Mutating a nanobody against an ESAT-6-like protein

The target was an ESAT-6-like protein from Crossiella: MSGQIHGAVSGIAQTGTAATNIAQSIDGHRQRATAQADALSGAWEGQAKVSFDQAFDNWVTGVQRVVASLTELGENVTFASRTYEQQDQDSASGFAGLTSH

The starting nanobody, numbered sequentially along its chain like the target: EVQLLESGGGLVQPGGSLRLSCAASGRTSYIDSMGWFRQAPGKGREFVATIAILLDSTYYGDSVKGRFTISRDNSKNTAYLQMNSLRAEDTAVYYCAASTNVGTVLSDESDYAYWGQGTQVTVSS

The predicted pose of the binder on its target:
């Protein structure tokens, strides 16, 4: 039977969940940084403010892409664990004459 | 600084349709999600729908699922709410909201940093 594969599938699912949790933690830190940058916005003027705003916007956009990619990775890993579980059941059913493990 | 301007509200008969628009302007480069909330007289603000760009997803409140459709234009600066099969209980001020957060189920008011002034939708026979 495929008990060891079931345990591996459960670990894969946990890794997927951990990835999405990490993605949300990163976005939480980004949100806090954004709030602090916004609080400083009215205290600046001139070229220094323009340069800071541009750099900060680039940083925000970059973090957002990382968060989205890590979220998608976590969801894909979780989806893959369900697919492996289904395929494992299918393979166990059809494996009668071909087992090599 | 982001400004949101709603349009398309009005008076409509039950069973009718309206399309709301929300145009975002200003520092919009990192707005990832846009959504709609509504507030009927004497009630709290209720989540209606949200659309996320980076995760390519839509999410709807239970009371409007199947009747309302949220979309965004290709420029990603304008969100639309197509409201079909309208009912008297859909009467409310509809608020556009925008978020820098990345997520698929941004249904809490606290997820949204930017808000429009609202547009009135009235469904009456």
């Amino acid at each position: 039977m495929s008990g060891q594969i079931h345990g591996a599938v459960s670990g894969i699912a946990q890794t997927g969940t951990a990835a999405t949790n990490i993605a949300q933690s990163i976005d939480g830190h980004r949100q806090r940084a954004t709030a602090q940058a916004d609080a400083l916005s009215g205290a600046w003027e001139g070229q220094a403010k323009v340069s800071f705003d541009q750099a900060f916007d680039n940083w925000v956009t970059g973090v957002q892409r990382v968060v989205a990619s890590l979220t998608e990775l976590g969801e894909n890993v979780t989806f893959a664990s369900r697919t492996y579980e289904q395929q494992d059941q299918d393979s166990a059913s059809g494996f009668a004459g071909l087992t090599s493990h | 600084e982001v400004q949101l301007l709603e349009s398309g509200g009005g008076l409509v008969q039950p069973g009718g349709s309206l399309r709301l628009s929300c145009a975002a302007s200003g520092r919009t480069s990192y707005i990832d999600s846009m959504g709609w909330f509504r507030q009927a007289p004497g009630k709290g603000r209720e989540f209606v729908a949200t659309i996320a760009i980076l995760l390519d997803s839509t999410y709807y409140g239970d009371s409007v699922k199947g009747r309302f459709t949220i979309s965004r234009d290709n420029s990603k600066n304008t969100a639309y709410l197509q409201m079909n099969s309208l009912r008297a209980e859909d009467t409310a001020v509809y608020y556009c909201a925008a978020s820098t957060n990345v997520g698929t189920v941004l249904s809490d008011e606290s997820d949204y940093a930017y808000w429009g002034q609202g547009t009135q939708v009235t469904v009456s026979s």

All structures and all changes in binding described here were computational predictions, and none was checked by experiment.

Step 1. The first mutation was Val102Ala, in the binder's CDR3. The valine lay against the target's Gln64, Val67 and Ala68, while its backbone hydrogen-bonded to Gln24 and Asp27. The variant scored far below the starting design, which remained the running best. No reliable bound structure emerged. Losing two methyl groups probably left this partly hydrophobic patch underfilled.

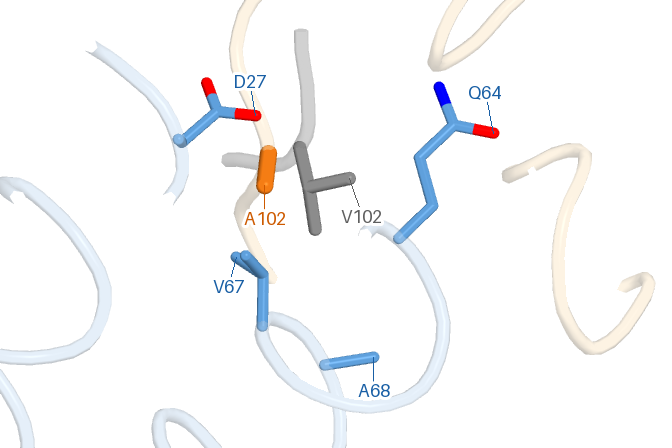
Val102Ala is shown beside target Asp27, Gln64, Val67 and Ala68, with the old side chain gray, the new one orange and the target's residues blue. Here and below, any dashes link polar atoms that lie close in one sampled model; the description keeps to bonds found in a majority of the models.

Step 2. Val102Ala/Ser110Glu combined the same shortening, against target Gln64, Val67 and Ala68, with a change at a CDR3 serine that had no consistent target contact. The calculation strongly disfavored the pair. Again the binder could not be placed with confidence. The alanine alone had done comparable damage, so all we learned about the glutamate was that it offered no rescue.

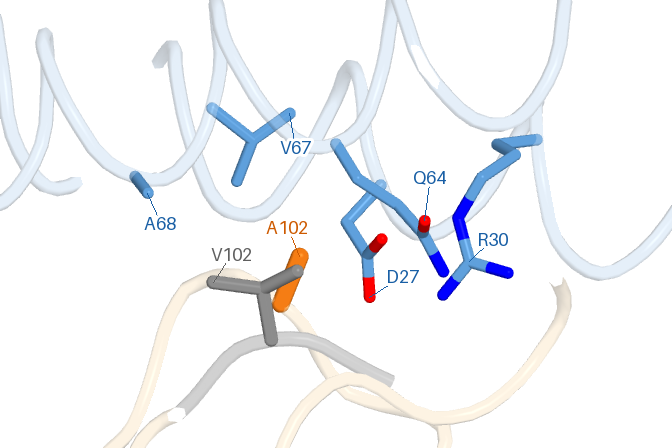
Val102Ala is shown with target Asp27, Arg30, Gln64, Val67 and Ala68.

Step 3. Arg27Asn/Leu55Met changed CDR1 and CDR2 together. The binder's Arg27 formed salt bridges with target Asp53 and Asp57, and its Leu55 rested on Ala68, Thr71 and Glu72. This design fell far below the running best, and its binding geometry was uncertain. A neutral asparagine cannot form salt bridges, and methionine is more flexible than leucine, so either mutation could have been responsible.

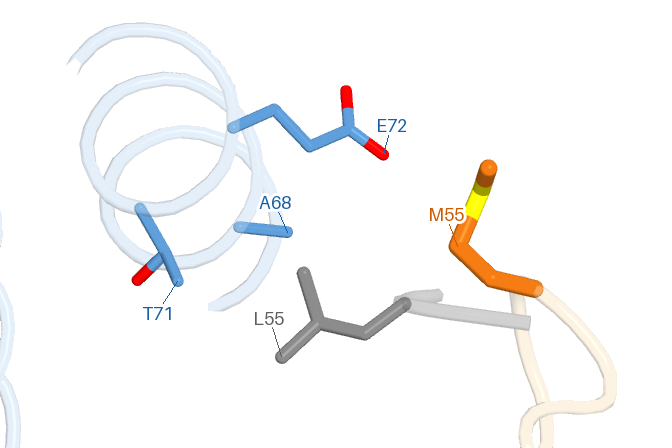
Leu55Met is shown near target Ala68, Thr71 and Glu72, with the variant superimposed on the earlier design's pose.

Step 4. Next came Tyr30Trp/Thr100Lys. The binder's Tyr30, in CDR1, lay across target Asp57 and Val60 and made a backbone hydrogen bond to Gln64. Its Thr100, in CDR3, hydrogen-bonded to target Arg30 and, through the backbone, also to Gln64. The combination was heavily disfavored and gave no trustworthy complex. Lysine may have been repelled by the target's arginine, or tryptophan may have fitted poorly; the two effects could not be separated.

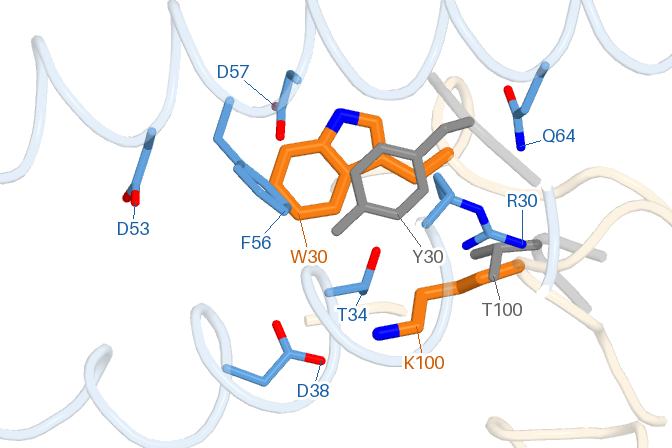
Tyr30Trp/Thr100Lys is overlaid on the earlier design's pose, near target Arg30, Thr34, Asp38, Asp57 and Gln64.

Step 5. Asp32Leu replaced a CDR1 aspartate that only grazed the target's Gln64. It scored far below the running best, with no convincing placement on the target. So faint a contact did not explain so large a loss. Perhaps the aspartate helped to hold the binder's own loops in shape.

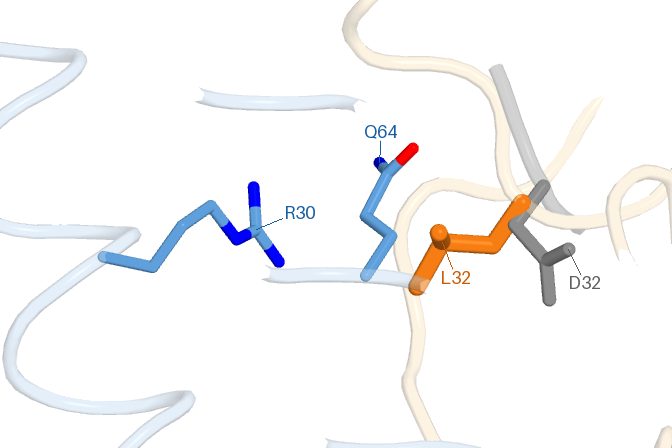
Asp32Leu is shown beside target Arg30 and Gln64.

Step 6. Val102Asn put a polar side chain of similar size in place of the valine that sat against target Gln64, Val67 and Ala68. The calculation disfavored it by a wide margin, and no dependable complex was predicted. Burying an amide against nonpolar groups is costly. Taken with the alanine result, this suggested that the site needed both the bulk and the hydrophobicity of valine.

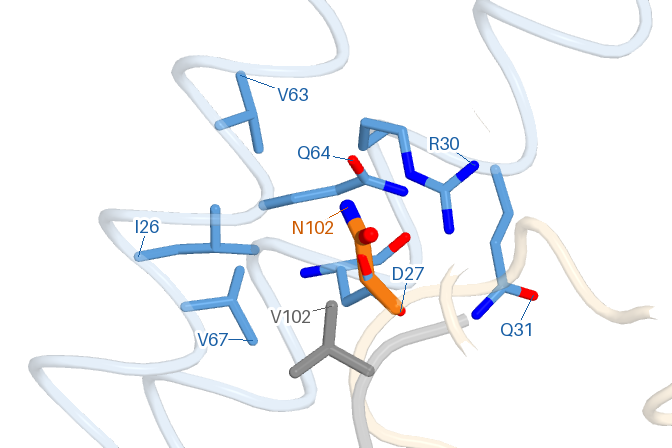
Val102Asn is overlaid on the earlier design's pose, among target Ile26, Asp27, Arg30, Val63, Gln64 and Val67.

Step 7. Leu54Gly removed a CDR2 side chain that leaned on the target's Gln64 and Ala68. The result was far below the running best, and the binder's position was left unresolved. Glycine offers no side chain for packing and makes a loop more mobile, and both effects may have contributed.

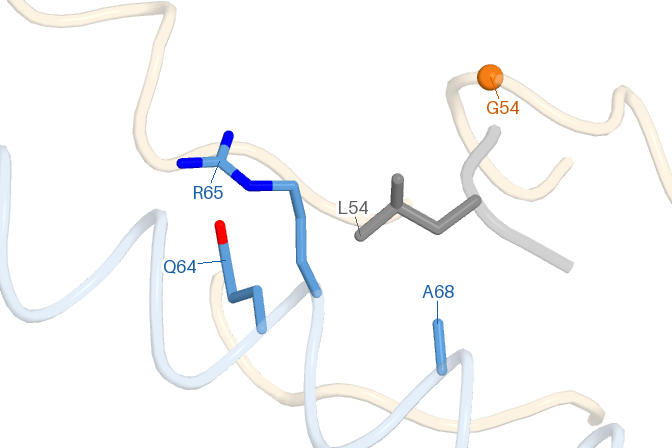
Leu54Gly is superimposed on the earlier design's pose, next to target Gln64, Arg65 and Ala68.

Step 8. Tyr30Asp exchanged the binder's ring over target Asp57 and Val60 for a short acidic side chain. It was strongly disfavored and yielded no credible bound model. The likely problem was a negative charge brought near the target's Asp57 and Asp38, compounded by lost packing.

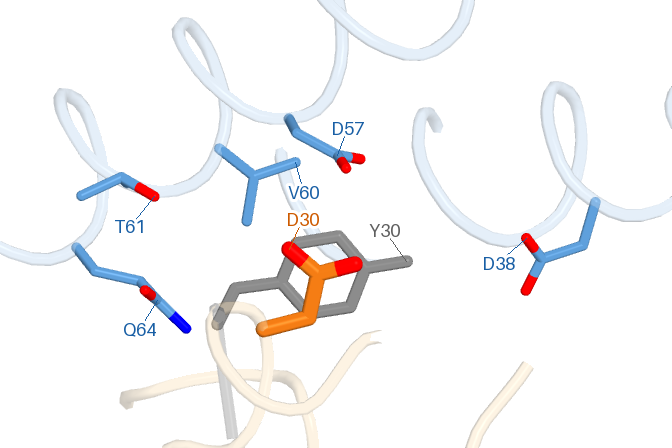
Tyr30Asp is overlaid on the earlier design's pose, near target Asp38, Asp57, Val60, Thr61 and Gln64.

Step 9. Thr104Arg lengthened a CDR3 residue that just brushed the target's Glu75. The variant scored above the starting design and became the running best. The arginine now formed a salt bridge with Glu75. Its reach and positive charge apparently turned a marginal contact into a useful one.

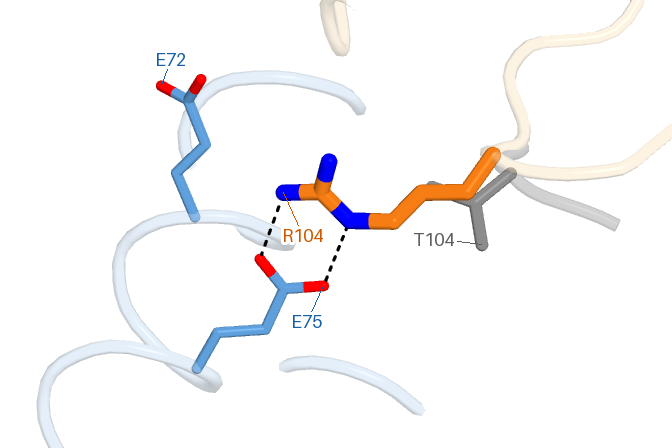
Thr104Arg is shown with target Glu72 and Glu75.

Step 10. With Arg104 in place, Asn101Ile altered a CDR3 asparagine that hydrogen-bonded to target Arg30 and Gln31 and also packed against Gln31. It scored about level with the running best and was not adopted. Isoleucine kept the packing but gave up the hydrogen bonds. Elsewhere, the binder's Leu54 gained contact with target Arg65, and its Arg104 lost the bridge to Glu75. The asparagine's hydrogen bonds therefore seemed dispensable, although gains and losses may have canceled.

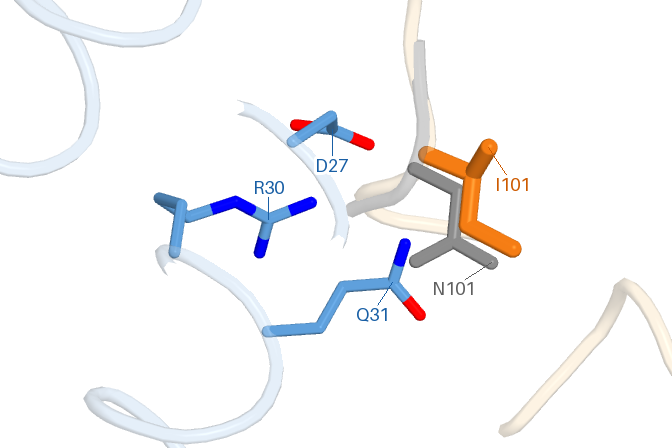
Asn101Ile is shown beside target Asp27, Arg30 and Gln31.

Step 11. Asn101Ile/Gly103Gln again replaced the asparagine facing target Arg30 and Gln31, and added a side chain at a CDR3 glycine with no persistent target contact. The calculation favored this pair, and both mutations entered the running best. Ile101 packed on target Gln31, while Gln103 lay against Gln24 and hydrogen-bonded to it. The binder's Arg27 also gained a salt bridge to Asp38. Since isoleucine alone had made little difference, the gain probably came from the glutamine, at least in this pairing.

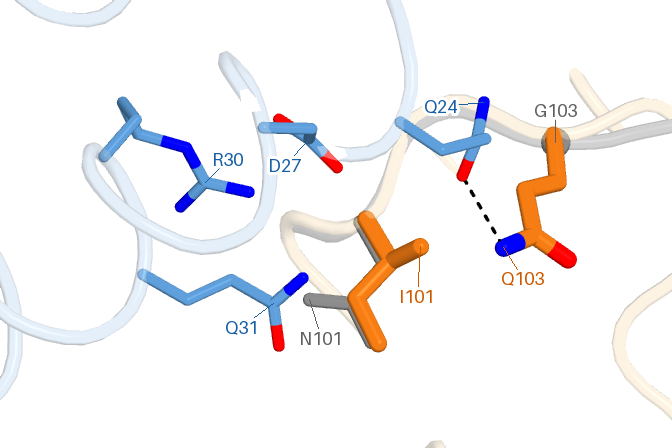
Asn101Ile/Gly103Gln is shown with target Gln24, Asp27, Arg30 and Gln31.

Step 12. Gln103Tyr put an aromatic ring in place of the glutamine that packed and hydrogen-bonded with target Gln24. It scored far below the running best. The tyrosine retained both interactions and even reached Asp27. However, the binder's Val102 lost its backbone hydrogen bonds to Gln24 and Asp27, and Leu55 lost contact with Glu72. The rigid ring seemed to make its own contacts at the expense of the loop's seating.

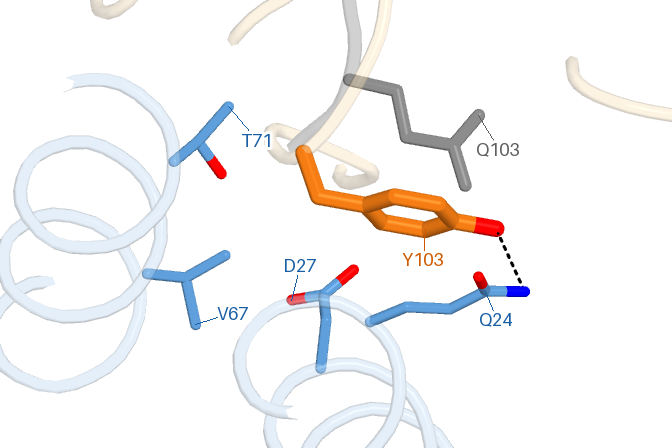
Gln103Tyr is shown among target Gln24, Asp27, Val67 and Thr71.

Step 13. Tyr30Lys/Leu55Arg added two positive charges to the binder, replacing the tyrosine on target Asp57 and Val60 and the leucine on Ala68, Thr71 and Glu72. The pair was sharply disfavored. Lys30 formed a salt bridge with Asp38 and kept the Val60 contact and the backbone bond to Gln64. Arg55 stayed on Ala68 and Thr71 and paired with Glu75. Meanwhile, the binder's Val102 lost both backbone hydrogen bonds, and Gln103 lost its bond to Gln24. The new salt bridges apparently could not offset a disturbed CDR3, though neither mutation could be singled out as the cause.

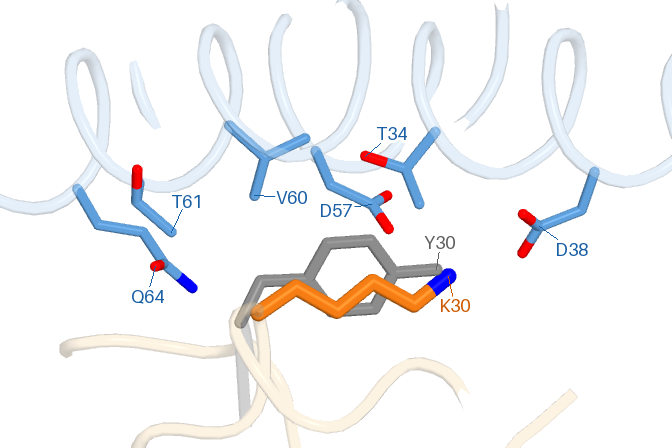
Tyr30Lys is shown with target Thr34, Asp38, Asp57, Val60 and Gln64.

Step 14. Arg104Pro replaced the binder's arginine that lay against target Glu75 and formed a salt bridge with it. This variant ended far below the running best. Proline only skimmed Thr71 and Glu75, Val102 lost its backbone bond to target Gln24, and Gln103 lost both of its interactions with that residue. Besides removing the charge, proline probably constrained the backbone in a way that displaced its neighbors.

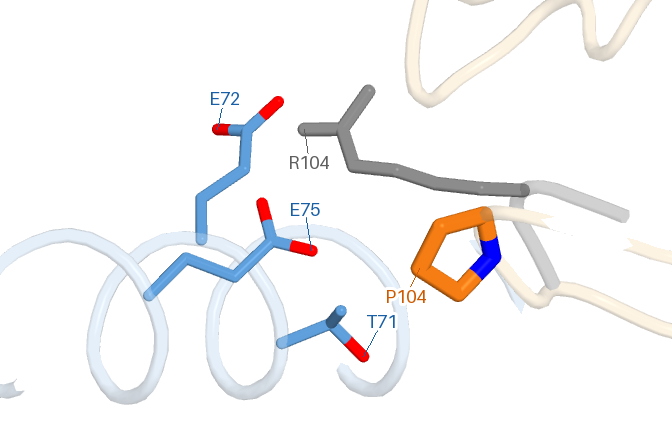
Arg104Pro is shown near target Thr71, Glu72 and Glu75.

Step 15. Thr100Trp/Gln103Leu changed two polar CDR3 residues, the threonine bonded to target Arg30 and Gln64 and the glutamine bonded to Gln24. The calculation came out strongly against it and produced no reliable complex. Tryptophan may have been too large for the threonine's place, and leucine has no side-chain hydrogen-bonding group. Their separate costs remained unknown.

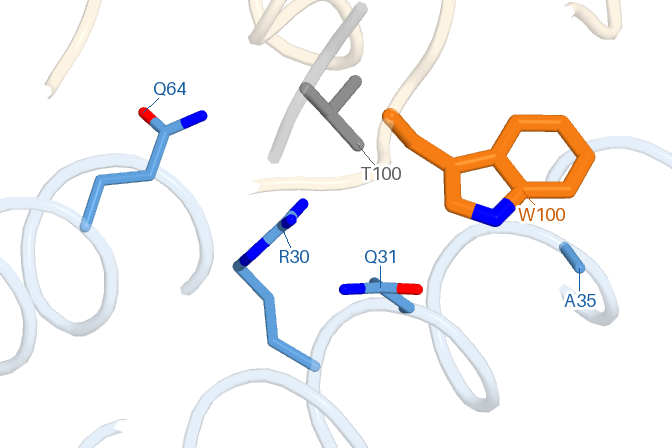
Thr100Trp is shown beside target Arg30, Gln31, Ala35 and Gln64.

Step 16. Ile101Phe/Val102Ala enlarged the binder residue resting on target Gln31 and trimmed the one against Gln64, Val67 and Ala68. It scored far below the running best, and how it might sit on the target was unclear. Given the earlier alanine result, losing the valine was probably enough to explain this, so phenylalanine could not be judged on its own.

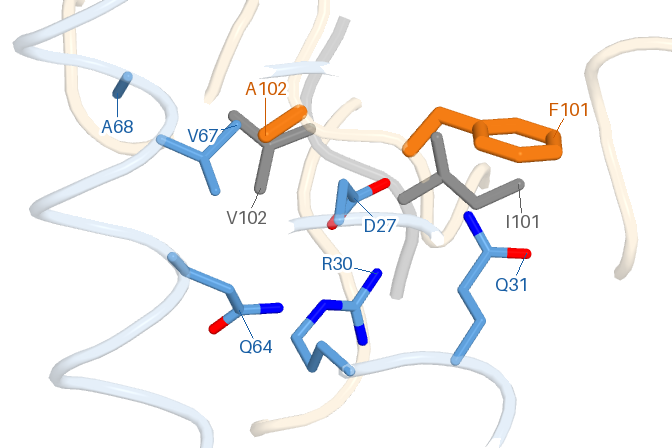
Ile101Phe/Val102Ala is shown with target Asp27, Arg30, Gln31, Gln64, Val67 and Ala68.

Step 17. Tyr30Arg replaced the binder's tyrosine that covered target Asp57 and Val60 and bonded to Gln64 through its backbone. The calculation favored it, making it the running best. The arginine kept that backbone bond and formed salt bridges with both Asp38 and Asp57. The Val60 contact disappeared, and Arg104 lost its packing on Glu75 while keeping the salt bridge. Arginine's broad charged group probably suited this acidic patch by spanning two aspartates, whereas lysine, in a double mutant, had paired with only one.

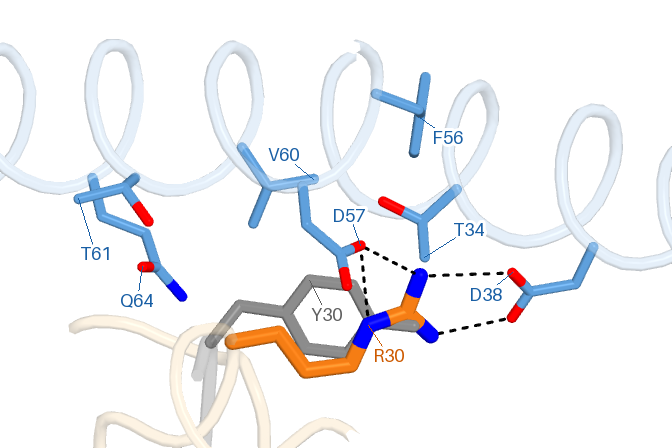
Tyr30Arg is shown among target Thr34, Asp38, Phe56, Asp57, Val60 and Gln64.

The best design overall carried Tyr30Arg/Asn101Ile/Gly103Gln/Thr104Arg. It scored far above the starting nanobody, and its interface was predicted with confidence.

Its sequence was: EVQLLESGGGLVQPGGSLRLSCAASGRTSRIDSMGWFRQAPGKGREFVATIAILLDSTYYGDSVKGRFTISRDNSKNTAYLQMNSLRAEDTAVYYCAASTIVQRVLSDESDYAYWGQGTQVTVSS

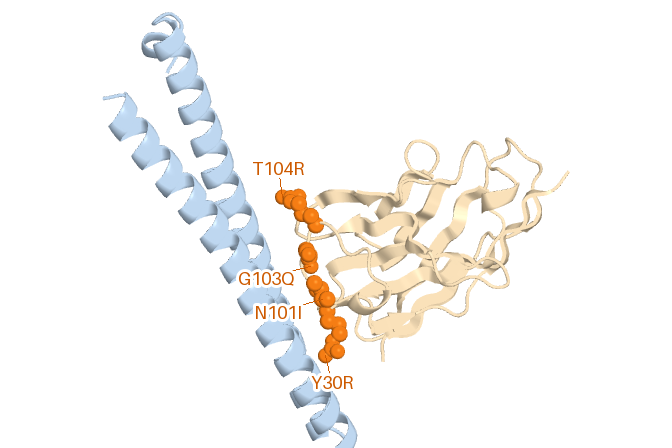
The whole final complex is shown with the target pale blue, the binder pale orange and the side chains that differ from the start as orange spheres.

So what did this helical target want from a binder? The predictions favored a hydrophobic center with positive charge on either side. At the center, the binder's Val102 packed against target Asp27, Gln64, Val67 and Ala68, with backbone bonds to Gln24 and Asp27. Leu54 and Leu55 covered the stretch from target Gln64 to Glu72. On one side, the binder's Arg27 and Arg30 engaged Asp38, Asp53 and Asp57, and on the other, its Arg104 paired with Glu75.

Elsewhere in the binder, the predictions supported a small polar threonine at 100, bonded to target Arg30 and Gln64, and accepted either asparagine or isoleucine at 101. They favored a flexible glutamine at 103, although its contact with target Gln24 was not among the main ones in the final model. The evidence for keeping the binder's Arg27, Leu55 and Thr100 was less direct, since each had been changed only in double mutants.

The mutations to avoid, by these calculations, were a smaller or polar residue at binder position 102, glycine at 54, aspartate at 30, leucine at 32, tyrosine at 103 and proline at 104. New contacts were favored only when CDR3 kept its backbone hydrogen bonds to the target.